# Side-chain changes in a minibinder against an archaeal DUF2240 protein

The starting design is an 88-residue helical minibinder that lays its second helix across a largely helical patch of the target, a DUF2240 family protein from Archaea.

Target sequence: MFHLDQEKRYLVALPFKKRGKSSLKISDFIFALSLDMKWGPPEKVRALLMEAENEGLVRIDGDVVYSNADIEIPVGFKPAPVEGIFERAVRMISSKTGMSRKEIIAMINERQDSLQRLVELDVVALLVARELEIDVSDMAREAYQSLISSASRKAA

Starting design: MSLAEEFEREVEHLNDPDQLLQALFLLNFIKEKIEKKAGGKKKRKKRFEVLESVAEEEEEASEEELEELDKLMEKIEKRLDEIEKEEQ

The two are predicted to dock like this:
């Protein structure tokens, strides 16, 4: 069971404070963190929002999220961005090999083509990273949980 | 709940061949970390003098997890084979 740390509590409060509102459409919340602040991909923002609801920090009703707390955000707060699996794999490959981002993406795309594009780009990126002897097990577990969770929603 | 029980219960929702194939890739990546723990004989020998009892316990647990993952991957492979035969 995950606990919402203080940085995440500030992060959840930021979209409400920036817009001067106590409620937001979920789409606007995601836009604020994912596109405006570039904190992470929409799926990570959704996970953060679910954690926040589980902890009682927000309440979700239909497509609207309500803030349950008035959290004071410290001056100079700058959250560390959360990368999706693809971007994390690319960064780790770059750190290990010194290759440019363009070279790494080309290599991943070529490998995806060799797999007849039957495997999603995130998983191909992990395959390439693994071939370069990078430990991909934590990212793989995360991707597997996302895959299973997505399939469960469709089946429901 | 064991690792295999957790993954097996959720895998029931995977009926798309592409999703099943991706699951196999991801489980194999996870399995490789566990194999390094269980099959780290050179590292274990070099560190054997200091952490022998701890290393032996971790090796046994890793081998059990590895066996469970192999069984799960075999189930997924059989599921893929069944789907392939139905499409022929």
């Amino acid at each position: 069971m995950f606990h919402l740390d203080q940085e995440k509590r500030y992060l959840v409060a930021l979209p409400f404070k920036k817009r001067g509102k106590s409620s937001l459409k979920i789409s606007d919340f995601i836009f604020a963190l994912s596109l405006d602040m570039k904190w992470g991909p929409p799926e990570k923002v959704r996970a953060l929002l679910m954690e926040a609801e589980n902890e009682g920090l927000v309440r979700i009703d239909g497509d609207v999220v309500y803030s349950n707390a008035d959290i004071e955000i410290p001056v100079g707060f700058k959250p560390a961005p959360v990368e999706g699996i693809f971007e994390r794999a690319v960064r780790m490959i770059s750190s290990k090999t010194g290759m440019s981002r363009k070279e790494i993406i080309a290599m991943i795309n070529e490998r995806q083509d060799s797999l007849q594009r039957l495997v999603e780009l995130d998983v191909v990126a992990l395959l390439v990273a693994r071939e370069l002897e990078i430990d991909v097990s934590d990212m793989a577990r995360e991707a597997y949980q996302s895959l299973i969770s997505s399939a469960s929603r469709k089946a429901a | 709940m064991s690792l295999a029980e957790e993954f097996e219960r959720e895998v029931e929702h995977l009926n798309d061949p592409d999703q099943l194939l991706q699951a196999l890739f991801l489980l194999n990546f996870i399995k490789e970390k566990i194999e390094k723990k269980a099959g780290g004989k050179k590292k274990r020998k070099k560190r054997f003098e200091v952490l022998e009892s701890v290393a032996e316990e971790e090796e046994e647990a890793s081998e059990e997890e590895l066996e469970e993952l192999d069984k799960l991957m075999e189930k997924i492979e059989k599921r893929l084979d069944e789907i392939e035969k139905e499409e022929q």

On helix 2, binder residues F25, L26, F29 and I30 cover a mostly nonpolar target surface that includes V119, V123, L127, A140 and Y144. Binder Q22 hydrogen-bonds to the backbone of target E120, and binder E32 forms a salt bridge with target R130. From helix 1, F7, E10 and H13 reach the target between R141 and S152.

All structures and outcomes here are computed, and none has been checked by experiment. Each step alters the parent sequence, meaning the best design so far. Changes are always in the binder, and residues numbered above 100 are the target's.

## Step 1: H to R at position 13, A to G at position 23

What happens with a longer side chain in helix 1 and a glycine in helix 2?

Result: The pair is predicted to be tolerated, and the parent sequence stays. R13 keeps the histidine's contact with target S152 but loses A151. G23 only grazes Y144, where alanine rested, and L147. A new salt bridge from binder E65 to target R141 may offset these losses.

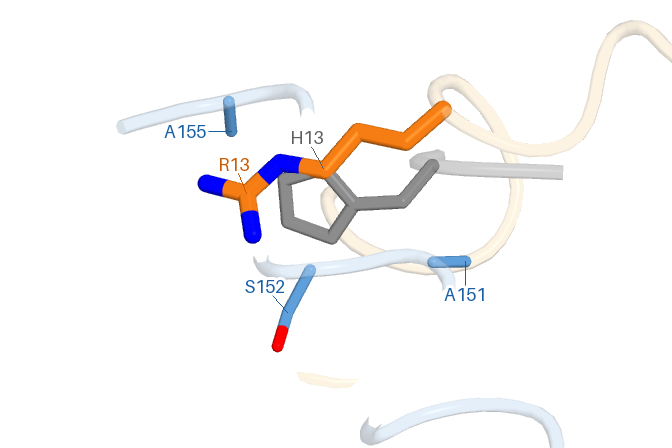
H to R at position 13 near target A151, S152 and A155, with the old side chain gray, the new one orange and target residues blue. Here and below, any dashes link polar atoms that lie close in one sampled model; the text goes by what most predictions agree on, which may be fewer bonds.

## Step 2: I to L at position 30

Can one isomer stand in for another in helix 2?

Result: The modelled interaction gets weaker, so the change is dropped. I30 lies against target A140 and R141, whereas the leucine variant cannot be placed reliably. The two residues are equal in size, so the position of the branch probably matters.

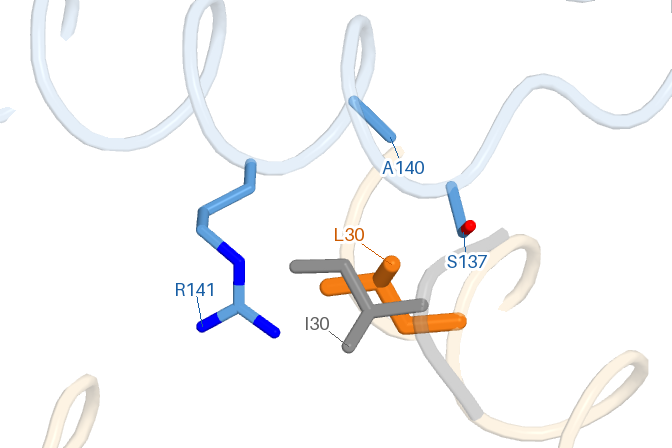
I to L at position 30, with target S137, A140 and R141.

## Step 3: Q to M at position 22

How does a nonpolar side chain of similar length fare?

Result: Methionine is predicted to impair binding and is not kept. Q22 touches target V119 and E120 and hydrogen-bonds to the E120 backbone. The variant's placement is uncertain, but methionine lacks glutamine's amide, and losing that bond is a plausible cause.

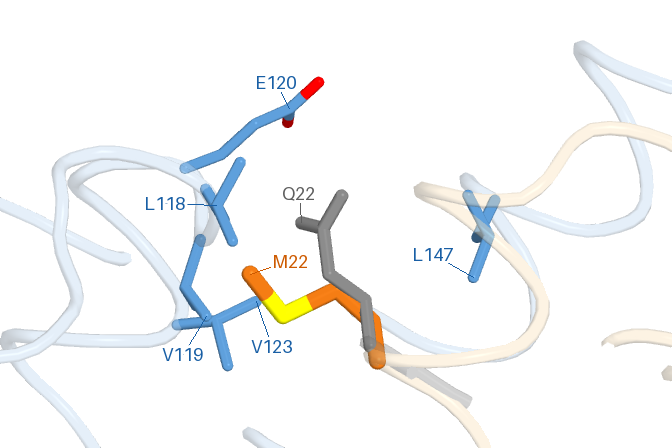
Q to M at position 22, laid onto the earlier design's pose, with target L118, V119, E120, V123 and L147.

## Step 4: F to I at position 29

What follows when an aromatic ring gives way to a branched chain?

Result: This change is predicted to be advantageous and enters the parent sequence. I29 meets the same target residues as phenylalanine: L126, L127, R130, V136 and A140. Binder F25 now also reaches L127, and binder N28 hydrogen-bonds to R130, suggesting that the smaller residue lets its neighbours settle closer.

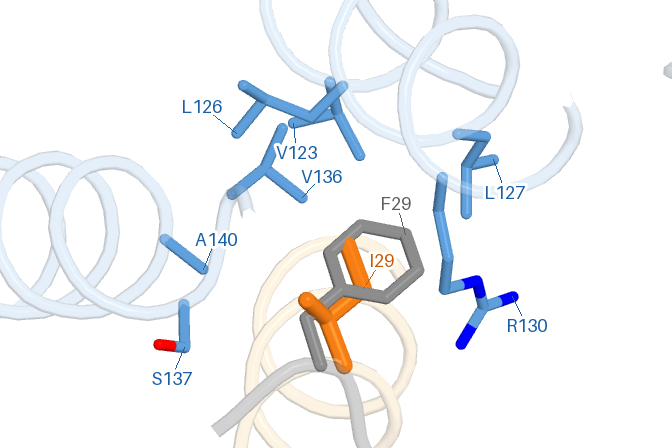
F to I at position 29 among target V123, L126, L127, R130, V136, S137 and A140.

## Step 5: L to V at position 26

What does shortening this nonpolar side chain do?

Result: The modelled interaction gets much weaker, and leucine stays. L26 fits among target V123, A140, A143 and Y144, while the valine variant has no dependable placement. Valine is shorter and branches next to the backbone, so it probably cannot fill the same space.

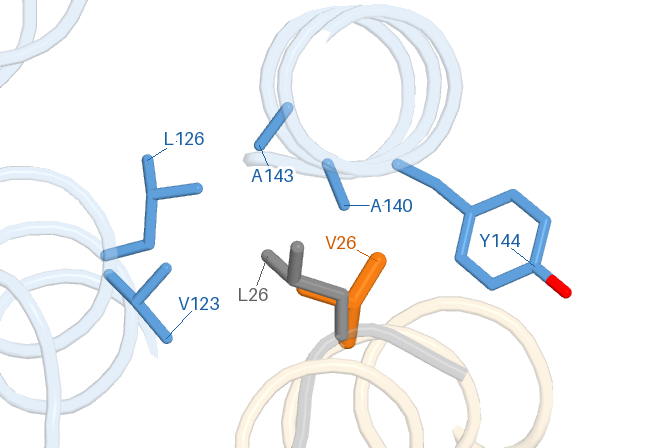
L to V at position 26, with target V123, L126, A140, A143 and Y144.

## Step 6: L to I at position 14, A to L at position 23

How does the design respond to an isomer in the loop and more bulk in helix 2?

Result: Predicted binding is about the same, and neither change is kept. Residue 14 moves from target I148 to A151. L23 adds L147 and I148 to alanine's contact with Y144, and binder Q22 reaches L147. The extra nonpolar contact brings no evident net benefit.

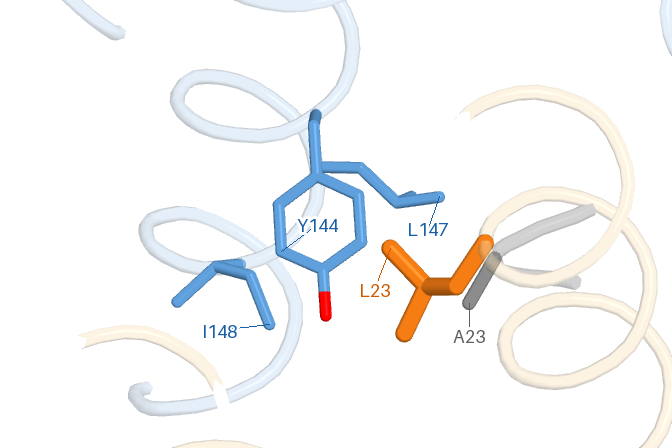
A to L at position 23 beside target Y144, L147 and I148.

## Step 7: N to L at position 28

What if this amide becomes a hydrocarbon?

Result: Leucine is predicted to be tolerated, but is not adopted. N28 hydrogen-bonds to target R130, which L28 merely brushes. Binder Q22 gains V123 but loses a hydrogen bond to the L118 backbone, and binder F7 leaves Q145. The bond from position 28 appears dispensable.

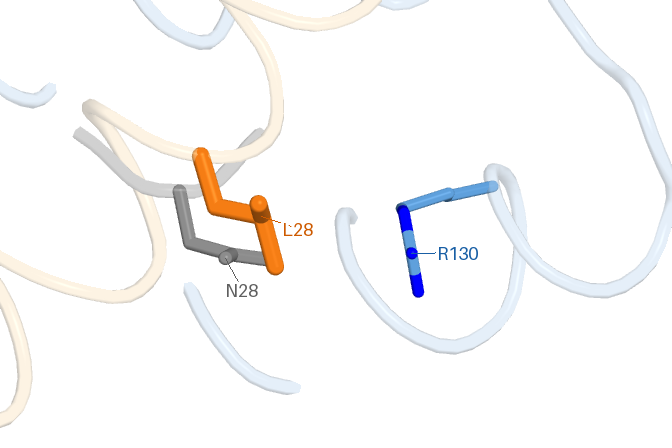
N to L at position 28 next to target R130.

## Step 8: E to Y at position 10

What is the effect of trading an acid for an aromatic ring in helix 1?

Result: Tyrosine is predicted to be damaging, so glutamate remains. E10 rests on target I148, whereas Y10 lies against S152. Binder F7 loses Q145, although binder F25 gains L115. The ring may shift how helix 1 sits.

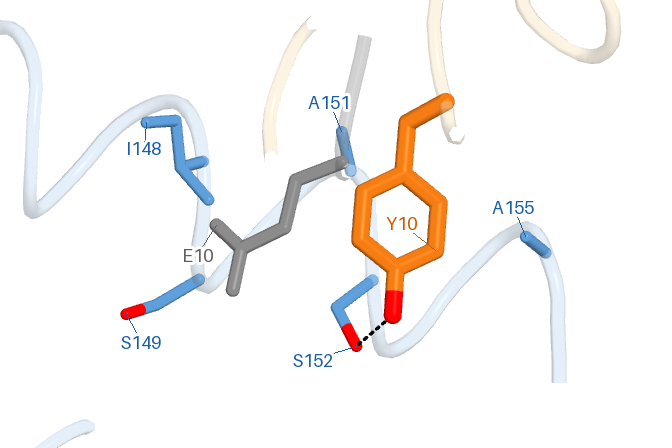
E to Y at position 10, with target I148, S149, A151, S152 and A155.

## Step 9: E to M at position 10, L to I at position 72

How do methionine in helix 1 and isoleucine in helix 3 fare together?

Result: Together they weaken the modelled interaction and are discarded. M10 keeps glutamate's contact with target I148, I72 loses leucine's faint touch on Y144, and binder F7 leaves Q145. These small shifts do not show which change is responsible.

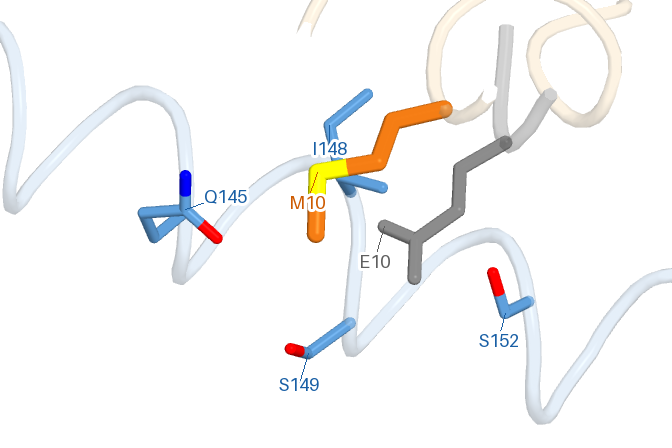
E to M at position 10, with target Q145, I148, S149 and S152.

## Step 10: F to S at position 7, A to R at position 23

What happens when one side chain shrinks and another grows and gains a charge?

Result: Predicted binding holds level, leaving the parent sequence in place. F7 touches target Y144 and Q145, while S7 keeps Y144 and hydrogen-bonds to it. R23 extends beyond Y144 to L147 and I148, probably using its hydrocarbon stem. Binder E65 pairs with R141, and binder L14 loses I148. Gains and losses may cancel.

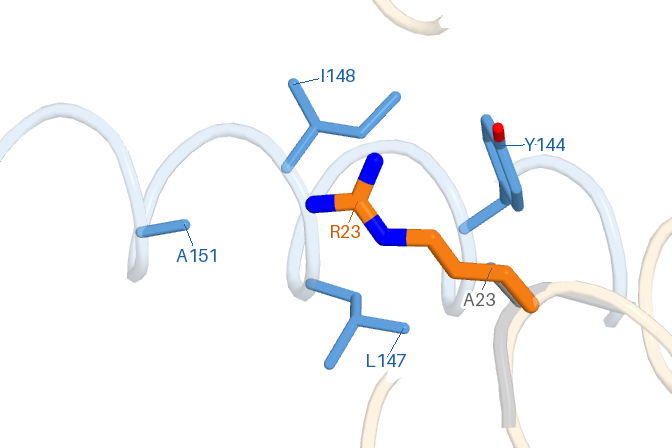
A to R at position 23, with target Y144, L147, I148 and A151.

## Step 11: L to I at position 3, L to I at position 26

What comes of replacing both leucines with their isomer?

Result: The pair is predicted to impair binding and is set aside. L3 touches target R141, and L26 sits among V123, A140, A143 and Y144; the variant's position is uncertain. Neither change is isolated, but isoleucine branches early like valine, so the outcome fits a preference for leucine's shape at 26.

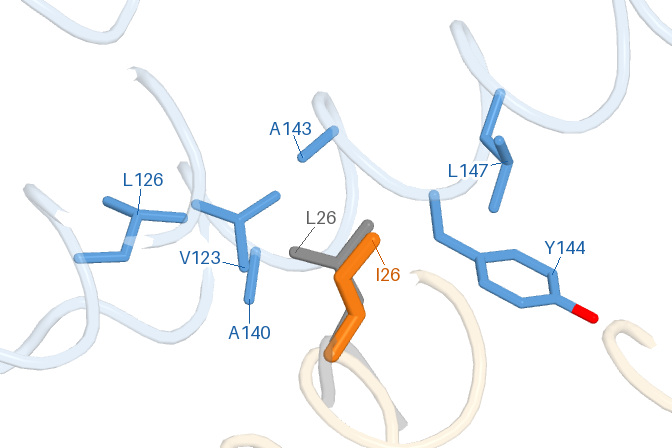
L to I at position 26 among target V123, L126, A140, A143, Y144 and L147.

## Step 12: P to K at position 17

How does lysine compare with proline at the start of helix 2?

Result: The modelled interaction gets stronger, and K17 joins the parent sequence. Proline has no consistent target contact, and lysine only skims L118. Binder Q22 and N28 lose hydrogen bonds to the L118 backbone and R130, respectively, and binder I29 leaves L127. The contacts do not explain the gain.

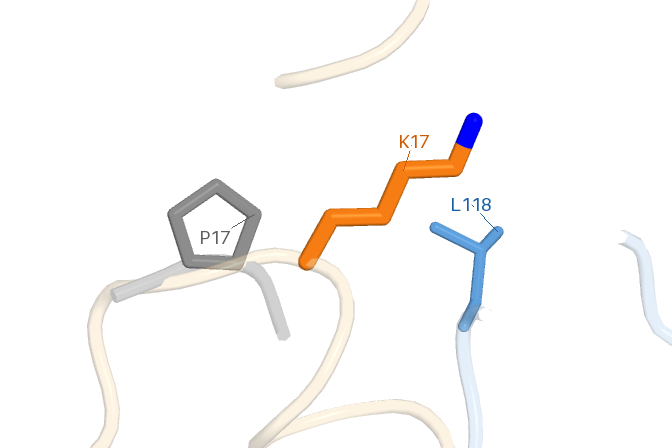
P to K at position 17 near target L118.

## Step 13: E to M at position 10, Q to F at position 19

What if both polar residues turn nonpolar?

Result: This combination is predicted to be tolerated and is not carried forward. Residue 10 moves from target I148 to A151, and F19 adds A151 to glutamine's contact with L147. Binder L3 and F7 gain I148 as binder L14 loses it, and binder H13 leaves A151 and S152. Helix 1 seems to exchange contacts without net gain.

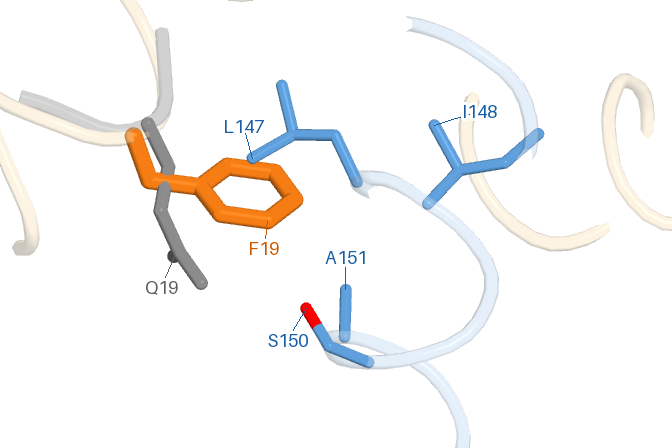
Q to F at position 19, with target L147, I148, S150 and A151.

## Step 14: D to S at position 18, Q to V at position 19

What do smaller side chains do at these adjacent positions?

Result: The pair is predicted to improve binding, and both enter the parent sequence. D18 simply touches target L118, whereas S18 hydrogen-bonds to its backbone. V19 keeps glutamine's contact with L147. Binder L3, F7 and Q22 gain S149, I148 and L147, respectively, while binder E10 and H13 lose their contacts. The new bond and a compact nonpolar residue against L147 may both help, but their effects cannot be separated.

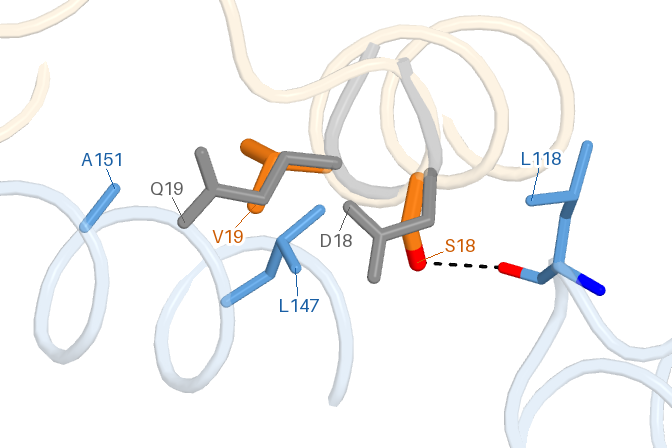
D to S at position 18 and Q to V at position 19, with target L118, L147 and A151.

## Step 15: V to I at position 11

Does an extra carbon in helix 1 matter?

Result: It makes little difference to predicted binding, so valine stays. Neither residue holds a lasting contact with the target, which probably explains this, although binder F7 gains A151.

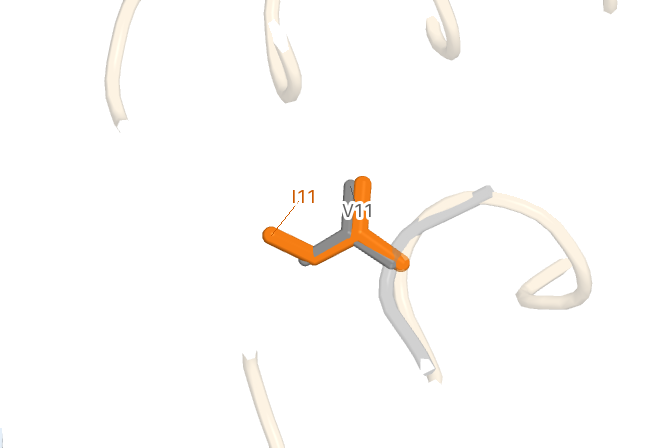
V to I at position 11, with no target residue close enough to draw.

## Step 16: L to P at position 21

What does proline do here in helix 2?

Result: It is predicted to be severely damaging and is rejected. L21 lies against target L118 and V119, and P21 holds neither. Binder S18 loses its hydrogen bond, and binder L3 and F7 lose S149 and I148, although L14 and F25 gain A151 and V123. Proline lacks a backbone NH, so it probably distorts the helix as well as removing nonpolar contact.

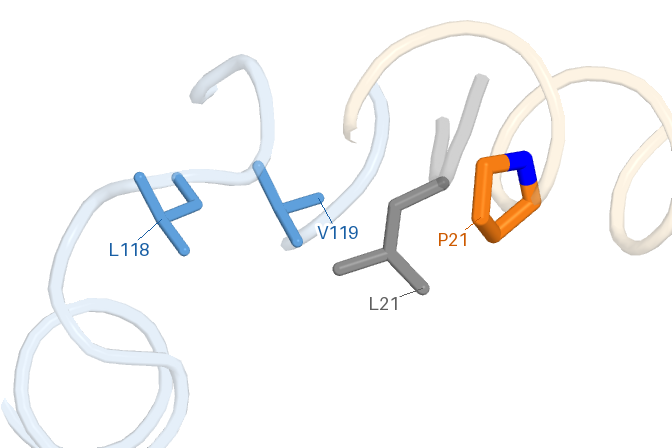
L to P at position 21 beside target L118 and V119.

## Step 17: N to K at position 15

How does a positive charge in the loop fare?

Result: Lysine is predicted to be tolerated, and the parent sequence is unchanged. Neither side chain engages the target consistently, so the charge probably has little to act on.

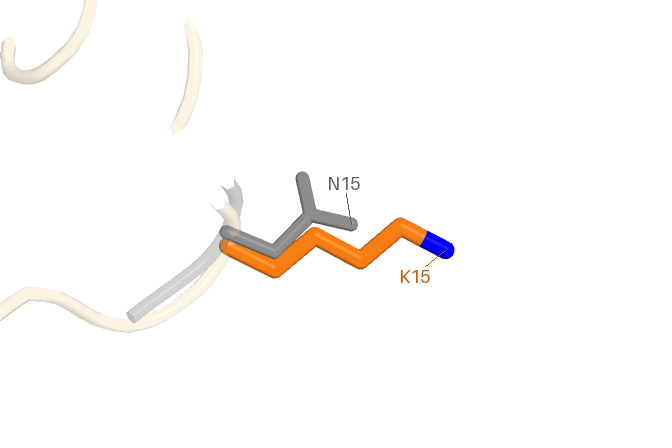
N to K at position 15, with no target residue near enough to show.

## The final design and what this target favors

The best design comes from step 14 and carries P to K at position 17, D to S at 18, Q to V at 19 and F to I at 29. Its predicted binding is far better than the starting design's, and its interface is modelled with confidence.

Final design: MSLAEEFEREVEHLNDKSVLLQALFLLNIIKEKIEKKAGGKKKRKKRFEVLESVAEEEEEASEEELEELDKLMEKIEKRLDEIEKEEQ

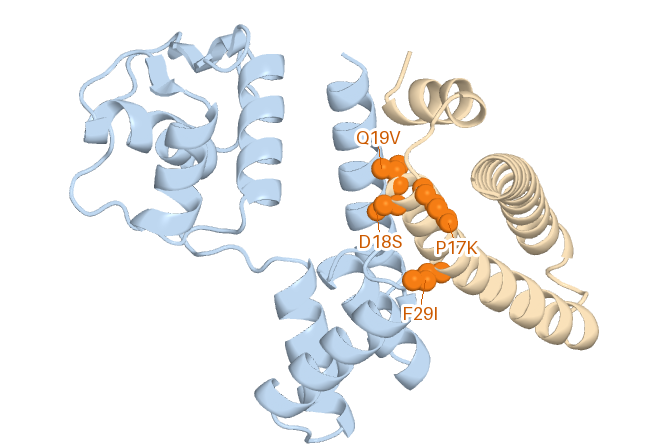
The whole final complex, with the target pale blue, the binder pale orange and side chains that differ from the start as orange spheres.

The predictions favor a helix 2 whose nonpolar side chains match the target's shape: leucine at 26 among V123, A140, A143 and Y144, isoleucine at 29 and 30 around A140, and L21 and F25 against V119. They also favor glutamine at 22, bonded to the E120 backbone, lysine at 17 for unclear reasons, and serine at 18 together with valine at 19. Binder E32, K33 and E65 form salt bridges with target R130, D135 and R141, though their worth is not tested separately.

Positions 11, 15 and 28 appear permissive, as does 23 in paired changes. The predictions argue against proline at 21, valine and possibly isoleucine at 26, leucine at 30, methionine at 22 and tyrosine at 10. On this surface, they favor side chains that fit closely over those that simply add bulk.